# Nanobody substitutions at the interface with a Chitinophaga DUF4105 protein

The target is a DUF4105 domain-containing protein from Chitinophaga.

Target sequence: MRCLLFLLLPLSAFSQTPTVHVIVALCDNANQGIVKVPARIGNGQDPANNLYWGCGYGVKTFLKKQPEWQFLRLIQHPKPYIPERIIFKHRTTGVHLVADAYDGAYMKTALTDFLQYAGGHQKHRIENIPAGGEARLICFVGHNGLMDFSLAQFPRKTDTLKREVAIFACASRPYFYDAIRQTGATPLIWTTHLLSPEAYTLDAMLDSWLKKEPHAVTHEKVAQAYHQYQRCGLKGARRLFATGW

Starting nanobody, numbered sequentially along the chain: EVQLVESGGGVVQPGGSLRLSCAASGFTLSKHIMSWVRQAPGKGPEWVSSILPRKGITLYADSVKGRFTISRDNSKNTLYLQMNSLRPEDTALYYCARDAPPFRPFLEYILSEHSSQGTLVTVSS

All structures and binding changes described here are computed predictions, not measurements.

## The target's H193–L194 loop and its Q32–P38 loop

In trial 1, L59V+F103G sharply lowers predicted binding relative to the starting design. Originally, binder L59 rests against target H193 and L194, while binder F103 only grazes target S196 and Y226. The variant cannot be placed on the target with confidence, so its contacts are unknown. Both substitutions remove nonpolar surface, and glycine may also loosen the binder's CDR3 loop, but their effects cannot be separated.

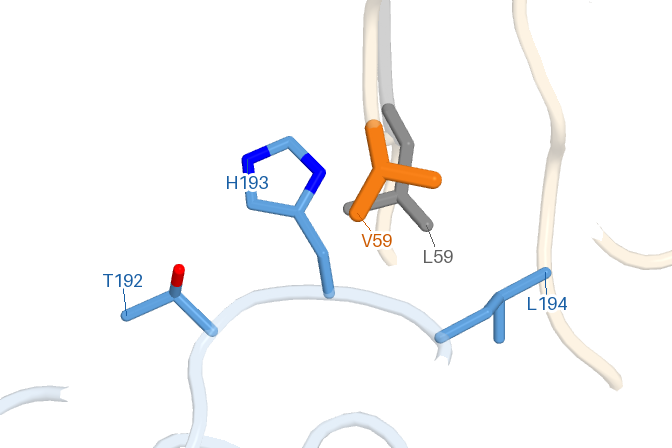
Binder L59V beside target T192, H193 and L194, with the old side chain in gray, the new one in orange and target residues in blue. These views use one predicted model apiece and draw its polar contacts as dashes; the description keeps to bonds found in a majority of the models.

Predicted affinity after H32R+P105R, in trial 2, stands about level with that of the starting design, which remains the running best. Neither original residue holds a steady contact. Binder R105 finds no partner either, and binder R32 lies near target K36, another positive charge. In this pose the arginines appear to have nothing complementary to engage.

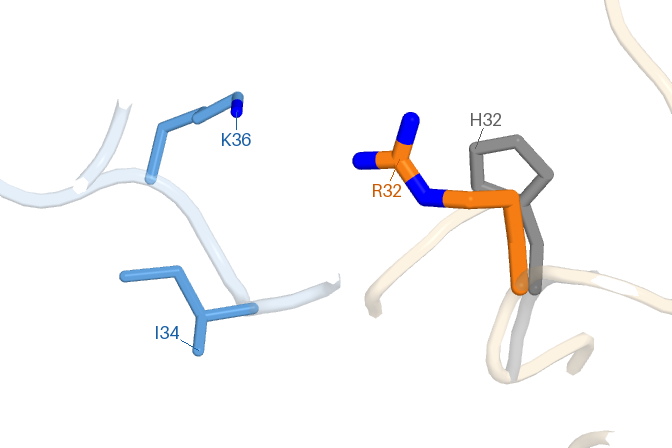
Binder H32R with target I34 and K36.

## The target surface around E198, Q230 and C232

Trial 3 evaluates P101I+F103L, and the result is predicted to bind more tightly than the running best. Binder I101 keeps the proline's contact with target V35. Binder L103 brushes target C232, where the phenylalanine brushed S196 and Y226.

The larger change is a shift in pose. Binder R104 and P105 settle against target C232, and binder F106 against target H193, while binder L52 and L59 let go of target M147 and L194, respectively. The benefit may therefore come from reseating CDR3 more than from the new side chains' own contacts. Both substitutions are carried forward.

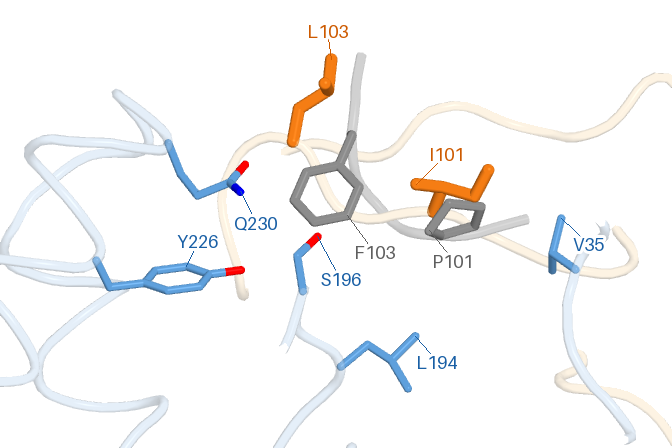
Binder P101I+F103L with target V35, L194, S196, Y226 and Q230.

In the presence of K55F+F106T, in trial 4, modelled binding appears diminished, and the pair is dropped. Binder F55 still lies against target Y175 but cannot make the lysine's hydrogen bond to the backbone of target P174. Binder F106 contacts target H193, R239 and L240, whereas the small, polar T106 has no steady partner. The pose shifts, and binder Y109 loses a hydrogen bond to target H193. Either substitution could be responsible.

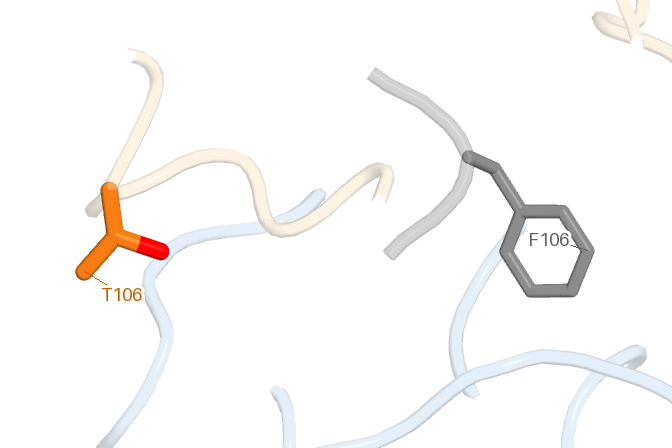
Binder F106T, with the old binder laid onto the new pose and no target residue near enough to draw.

In trial 5, H32R+P105R, now made on the trial 3 design, raises predicted binding. Binder R32 reaches target G33 and hydrogen-bonds to the backbone of I34, where the histidine had no steady contact. Binder R105 exchanges the proline's contact with target C232 for a salt bridge to E198 and a hydrogen bond to Q230. The pose moves again, restoring the contacts of binder L52 and L59 lost in trial 3.

This pair made no clear difference in trial 2, so its value depends on P101I+F103L, which may position CDR3 so that arginine can reach the target's acidic side chain. The variant becomes the running best.

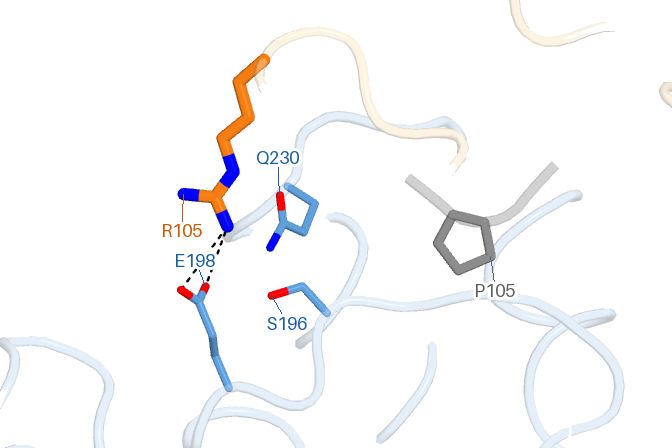
Binder P105R with target S196, E198 and Q230, the old binder laid onto the new pose.

## The target's M147–Y175 patch and the V37–I41 stretch

Computed affinity after R54K+L103F, in trial 6, stands far below that of the running best. Binder K54 retains the arginine's hydrogen bonds to the backbone of target L146 and F149 and still touches M147, but no longer lies against F149 and S150. Binder F103 spreads beyond target Q230 onto S196 and E198, and binder R105 loses its hydrogen bond to Q230. Losing arginine's flat guanidinium surface and crowding the salt bridge with a ring are both plausible costs. Neither substitution is kept.

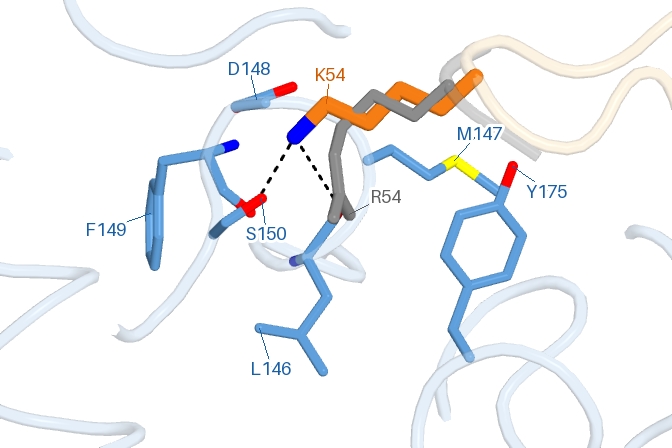
Binder R54K with target L146, M147, D148, F149, S150 and Y175.

Trial 7 evaluates K55Y+Y109W, and the resulting nanobody is expected to bind more tightly than the running best. Binder Y109 only skims target K36, but W109 lies across target V37, P38 and I41, and binder F106 joins it on V37. Binder Y55 keeps the lysine's contact with target Y175 and gives up P174. A broad indole ring covering a nonpolar patch is an attractive explanation, although this trial does not isolate it. Both substitutions enter the running best.

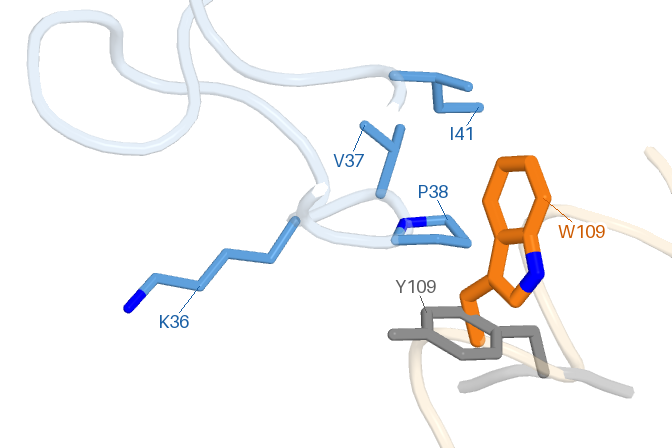
Binder Y109W with target K36, V37, P38 and I41.

## Contacts around target M147 and L194

With P53V+L59Y present, in trial 8, predicted binding appears greatly diminished. Binder P53 sits against target M147 and forms a backbone hydrogen bond to target Y175, and V53 does neither. Binder Y59 still touches target H193 and gains a hydrogen bond to the backbone of T192, but loses the leucine's contact with L194. New polar contacts, including a salt bridge from binder R32 to target D148, apparently fail to compensate. The running best is unchanged.

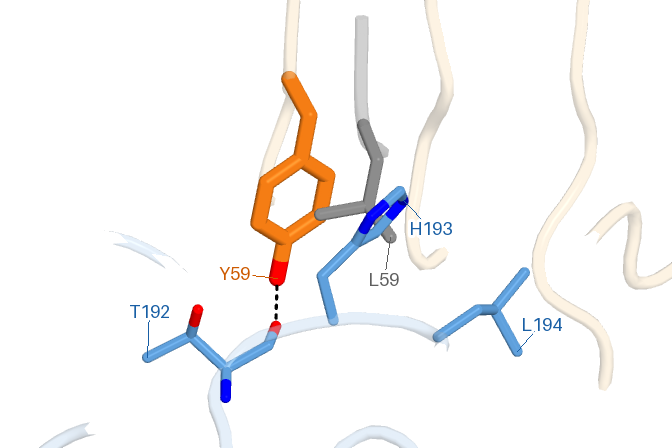
Binder L59Y with target T192, H193 and L194.

In trial 9, R32W+I33L lowers computed binding steeply and is discarded. The local contacts do not explain this: binder W32 adds target I34 to the existing contact with G33, and binder L33 touches target M147 and L194 as isoleucine does. Farther away, binder R105 loses its salt bridge to target E198, and binder F106 leaves target V37 and S196. The cost may thus be indirect, with altered shapes in CDR1 disturbing CDR3.

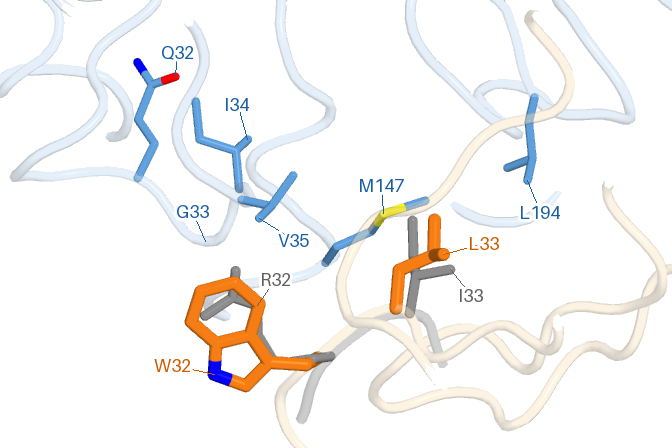
Binder R32W+I33L with target Q32, G33, I34, V35, M147 and L194.

Modelled affinity after L52F+L103Y, in trial 10, falls far below that of the running best, which is retained. Binder F52 turns the leucine's glancing contacts with target M147, A171, Y175 and L194 into close ones. Binder Y103 stays on target Q230 and hydrogen-bonds to S196, but leaves Y226. Meanwhile, binder L59 loses target L194, and binder F106 loses target V35 and S196. The larger rings may gain their contacts at the expense of other binder residues.

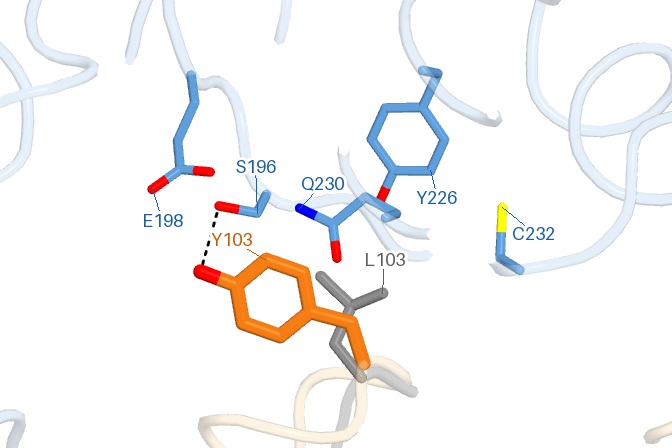
Binder L103Y with target S196, E198, Y226, Q230 and C232.

Trial 11 evaluates L59H+W109V, which gives a much looser predicted binder and is not kept. Like tyrosine before it, binder H59 hydrogen-bonds to the backbone of target T192 and touches H193, but misses L194. Binder V109 seems too short to reach target V37, P38 and I41, which the tryptophan covers, and binder F106 also leaves V37. Nonpolar contact is lost at both substituted sites.

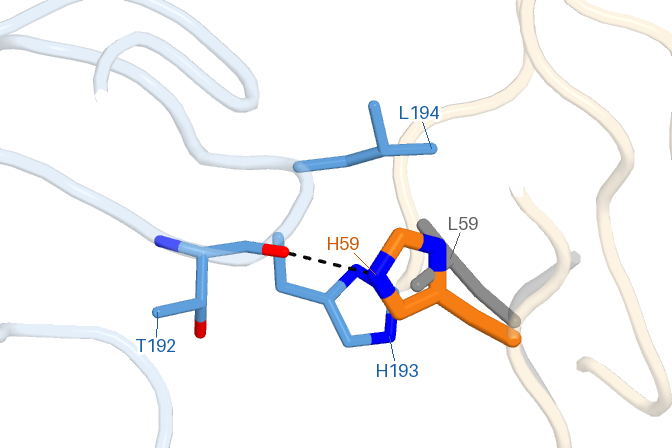
Binder L59H with target T192, H193 and L194.

## The target's G33–V35 segment, E198 and Y175

In the presence of R32Y+I110W, in trial 12, computed binding appears strongly reduced, so the trial 7 design stays. Binder Y32 loses the arginine's contact with target G33. Binder I110 fits against target V35, whereas the bulkier W110 only grazes it. Binder I33, I101 and L103 also part from target L194, L195 and Q230, respectively, suggesting a poorer fit well beyond the substituted sites.

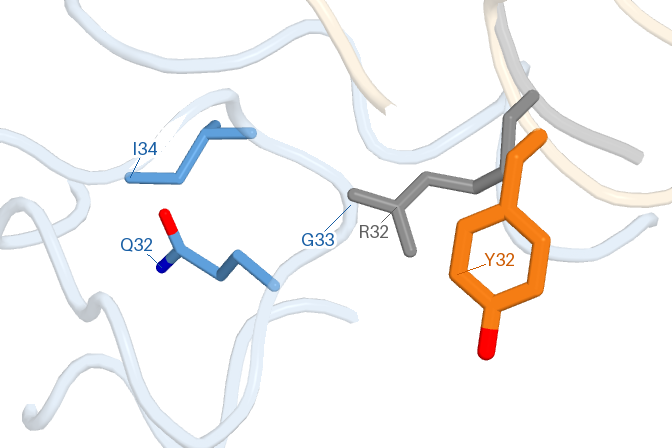
Binder R32Y with target Q32, G33 and I34.

In trial 13, Y55I+D99F greatly lowers predicted binding and is set aside. Binder I55 keeps target Y175 and adds P174, so it shows no obvious defect. Binder D99 lies against target I34 and V35, while F99 retains only V35. Binder F106 separates from target V35, V37 and S196. Replacing a small acidic residue with a large ring may reshape CDR3, though a contribution from position 55 cannot be excluded.

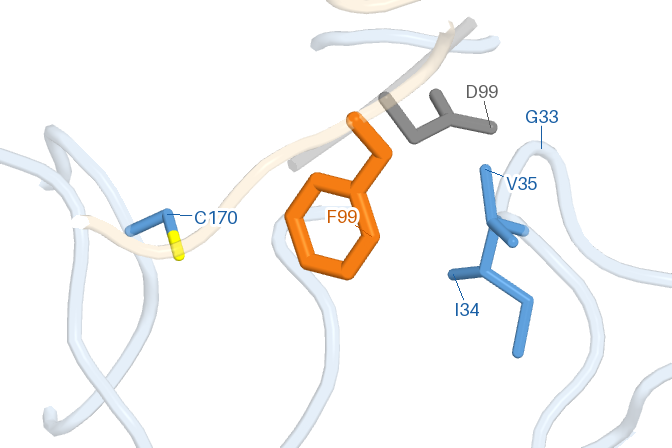
Binder D99F with target G33, I34, V35 and C170.

Expected affinity after R105H+I110L, in trial 14, stands below that of the running best, and neither substitution is retained. Binder H105, shorter than arginine and mostly neutral, loses the salt bridge to target E198 and finds no replacement. Binder L110 loses the isoleucine's contact with target V35. Because these two side chains are isomers, shape may matter at position 110 as well as hydrophobicity.

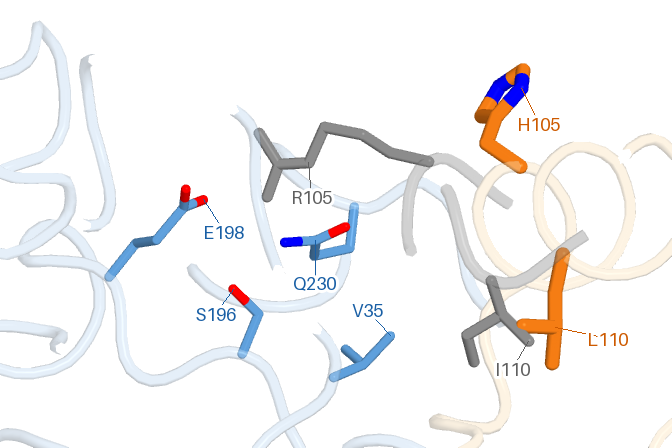
Binder R105H+I110L with target V35, S196, E198 and Q230.

Trial 15 evaluates R32Y+P53S, and the variant is modelled as a far looser binder, leaving the running best in place. Binder Y32 keeps target G33 this time. Binder S53 preserves the proline's contacts with target M147 and Y175 and adds a hydrogen bond to the M147 backbone. These local contacts do not account for the drop. Possible causes include the loss of proline's rigidity and the departure of binder F106 from target V35 and V37.

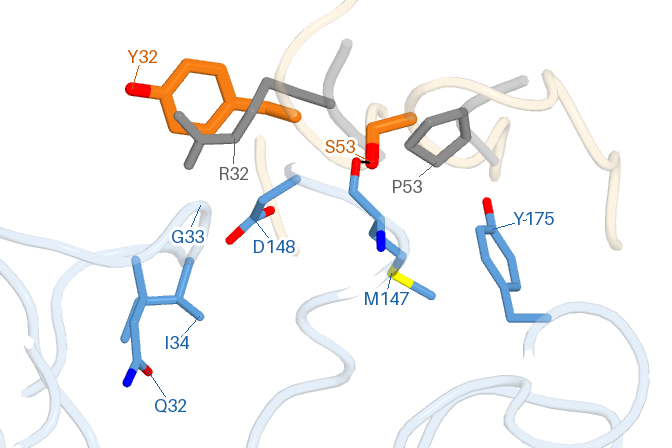
Binder R32Y+P53S with target Q32, G33, I34, M147, D148 and Y175.

With Y55K+R105P, which restores two starting residues in trial 16, predicted binding appears much diminished. Binder K55 stays against target Y175 and hydrogen-bonds to the backbone of P174, but binder P105 has no steady contact in place of the salt bridge to target E198. Binder I101 and L103 also lose target L195 and Q230. As in trial 14, the result is consistent with R105 helping to anchor CDR3. The reversions are not kept.

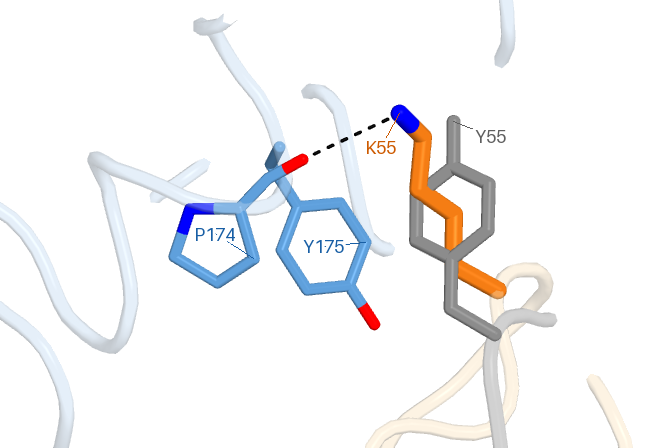
Binder Y55K with target P174 and Y175.

In trial 17, R32H+L103F, another pair of reversions, sharply lowers computed binding and is dropped. Binder H32 loses target G33. Binder F103 keeps target Q230 but trades Y226 for L195 and S196, while binder I101 loses L195 and binder F106 loses target V35 and S196. As in trials 6 and 10, a ring at position 103 leans onto target S196, where it may compete with neighbouring binder residues.

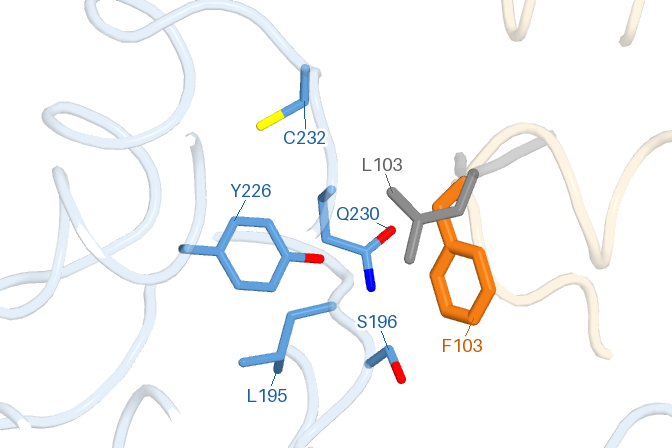
Binder L103F with target L195, S196, Y226, Q230 and C232.

## The whole interface

The overall best is the trial 7 design, H32R+K55Y+P101I+F103L+P105R+Y109W. It is predicted to bind far better than the starting nanobody, and its interface is modelled with confidence.

Final sequence: EVQLVESGGGVVQPGGSLRLSCAASGFTLSKRIMSWVRQAPGKGPEWVSSILPRYGITLYADSVKGRFTISRDNSKNTLYLQMNSLRPEDTALYYCARDAIPLRRFLEWILSEHSSQGTLVTVSS

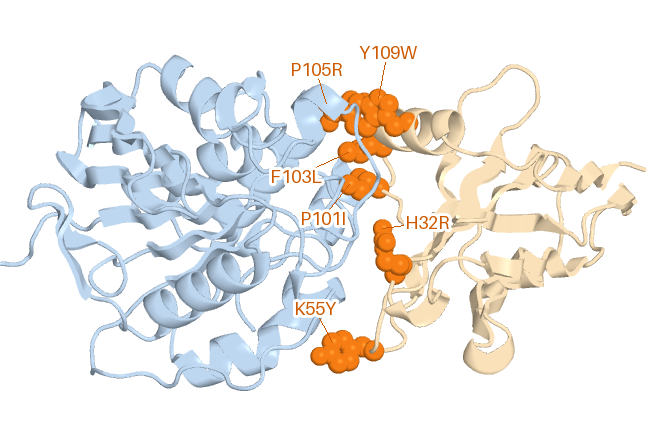
The final complex, with the target in pale blue, the binder in pale orange and side chains that differ from the start as orange spheres.

Because every trial pairs two substitutions, preferences at single positions are inferences. The predictions favor a largely nonpolar CDR3 with a well-placed positive charge. Binder F106, W109 and I110 supply aromatic and branched side chains to the target patch formed by V35, V37, P38 and I41, with the small D99 alongside. Binder I101, P102 and L103 provide aliphatic contacts to target L194, L195, Y226 and Q230. With I101 and L103 in place, arginine is favored at binder positions 105 and 32, facing target E198 and G33, respectively.

Elsewhere, the predictions favor keeping binder I33, P53 and L59 as compact nonpolar partners for target M147, H193 and L194. Binder R54 donates a hydrogen bond to the backbone of target L146, and binder Y55 offers a ring to target Y175. Binder W47 on target H193 and the salt bridge from binder D62 to target R239 persist from the start but are untested.

The predictions disfavor variants with aromatic rings at binder positions 32, 52, 59, 99, 103 or 110, small side chains at 106 or 109, or no arginine at 105. They favor preserving the fit of CDR3 over adding bulk or hydrogen bonds that displace it.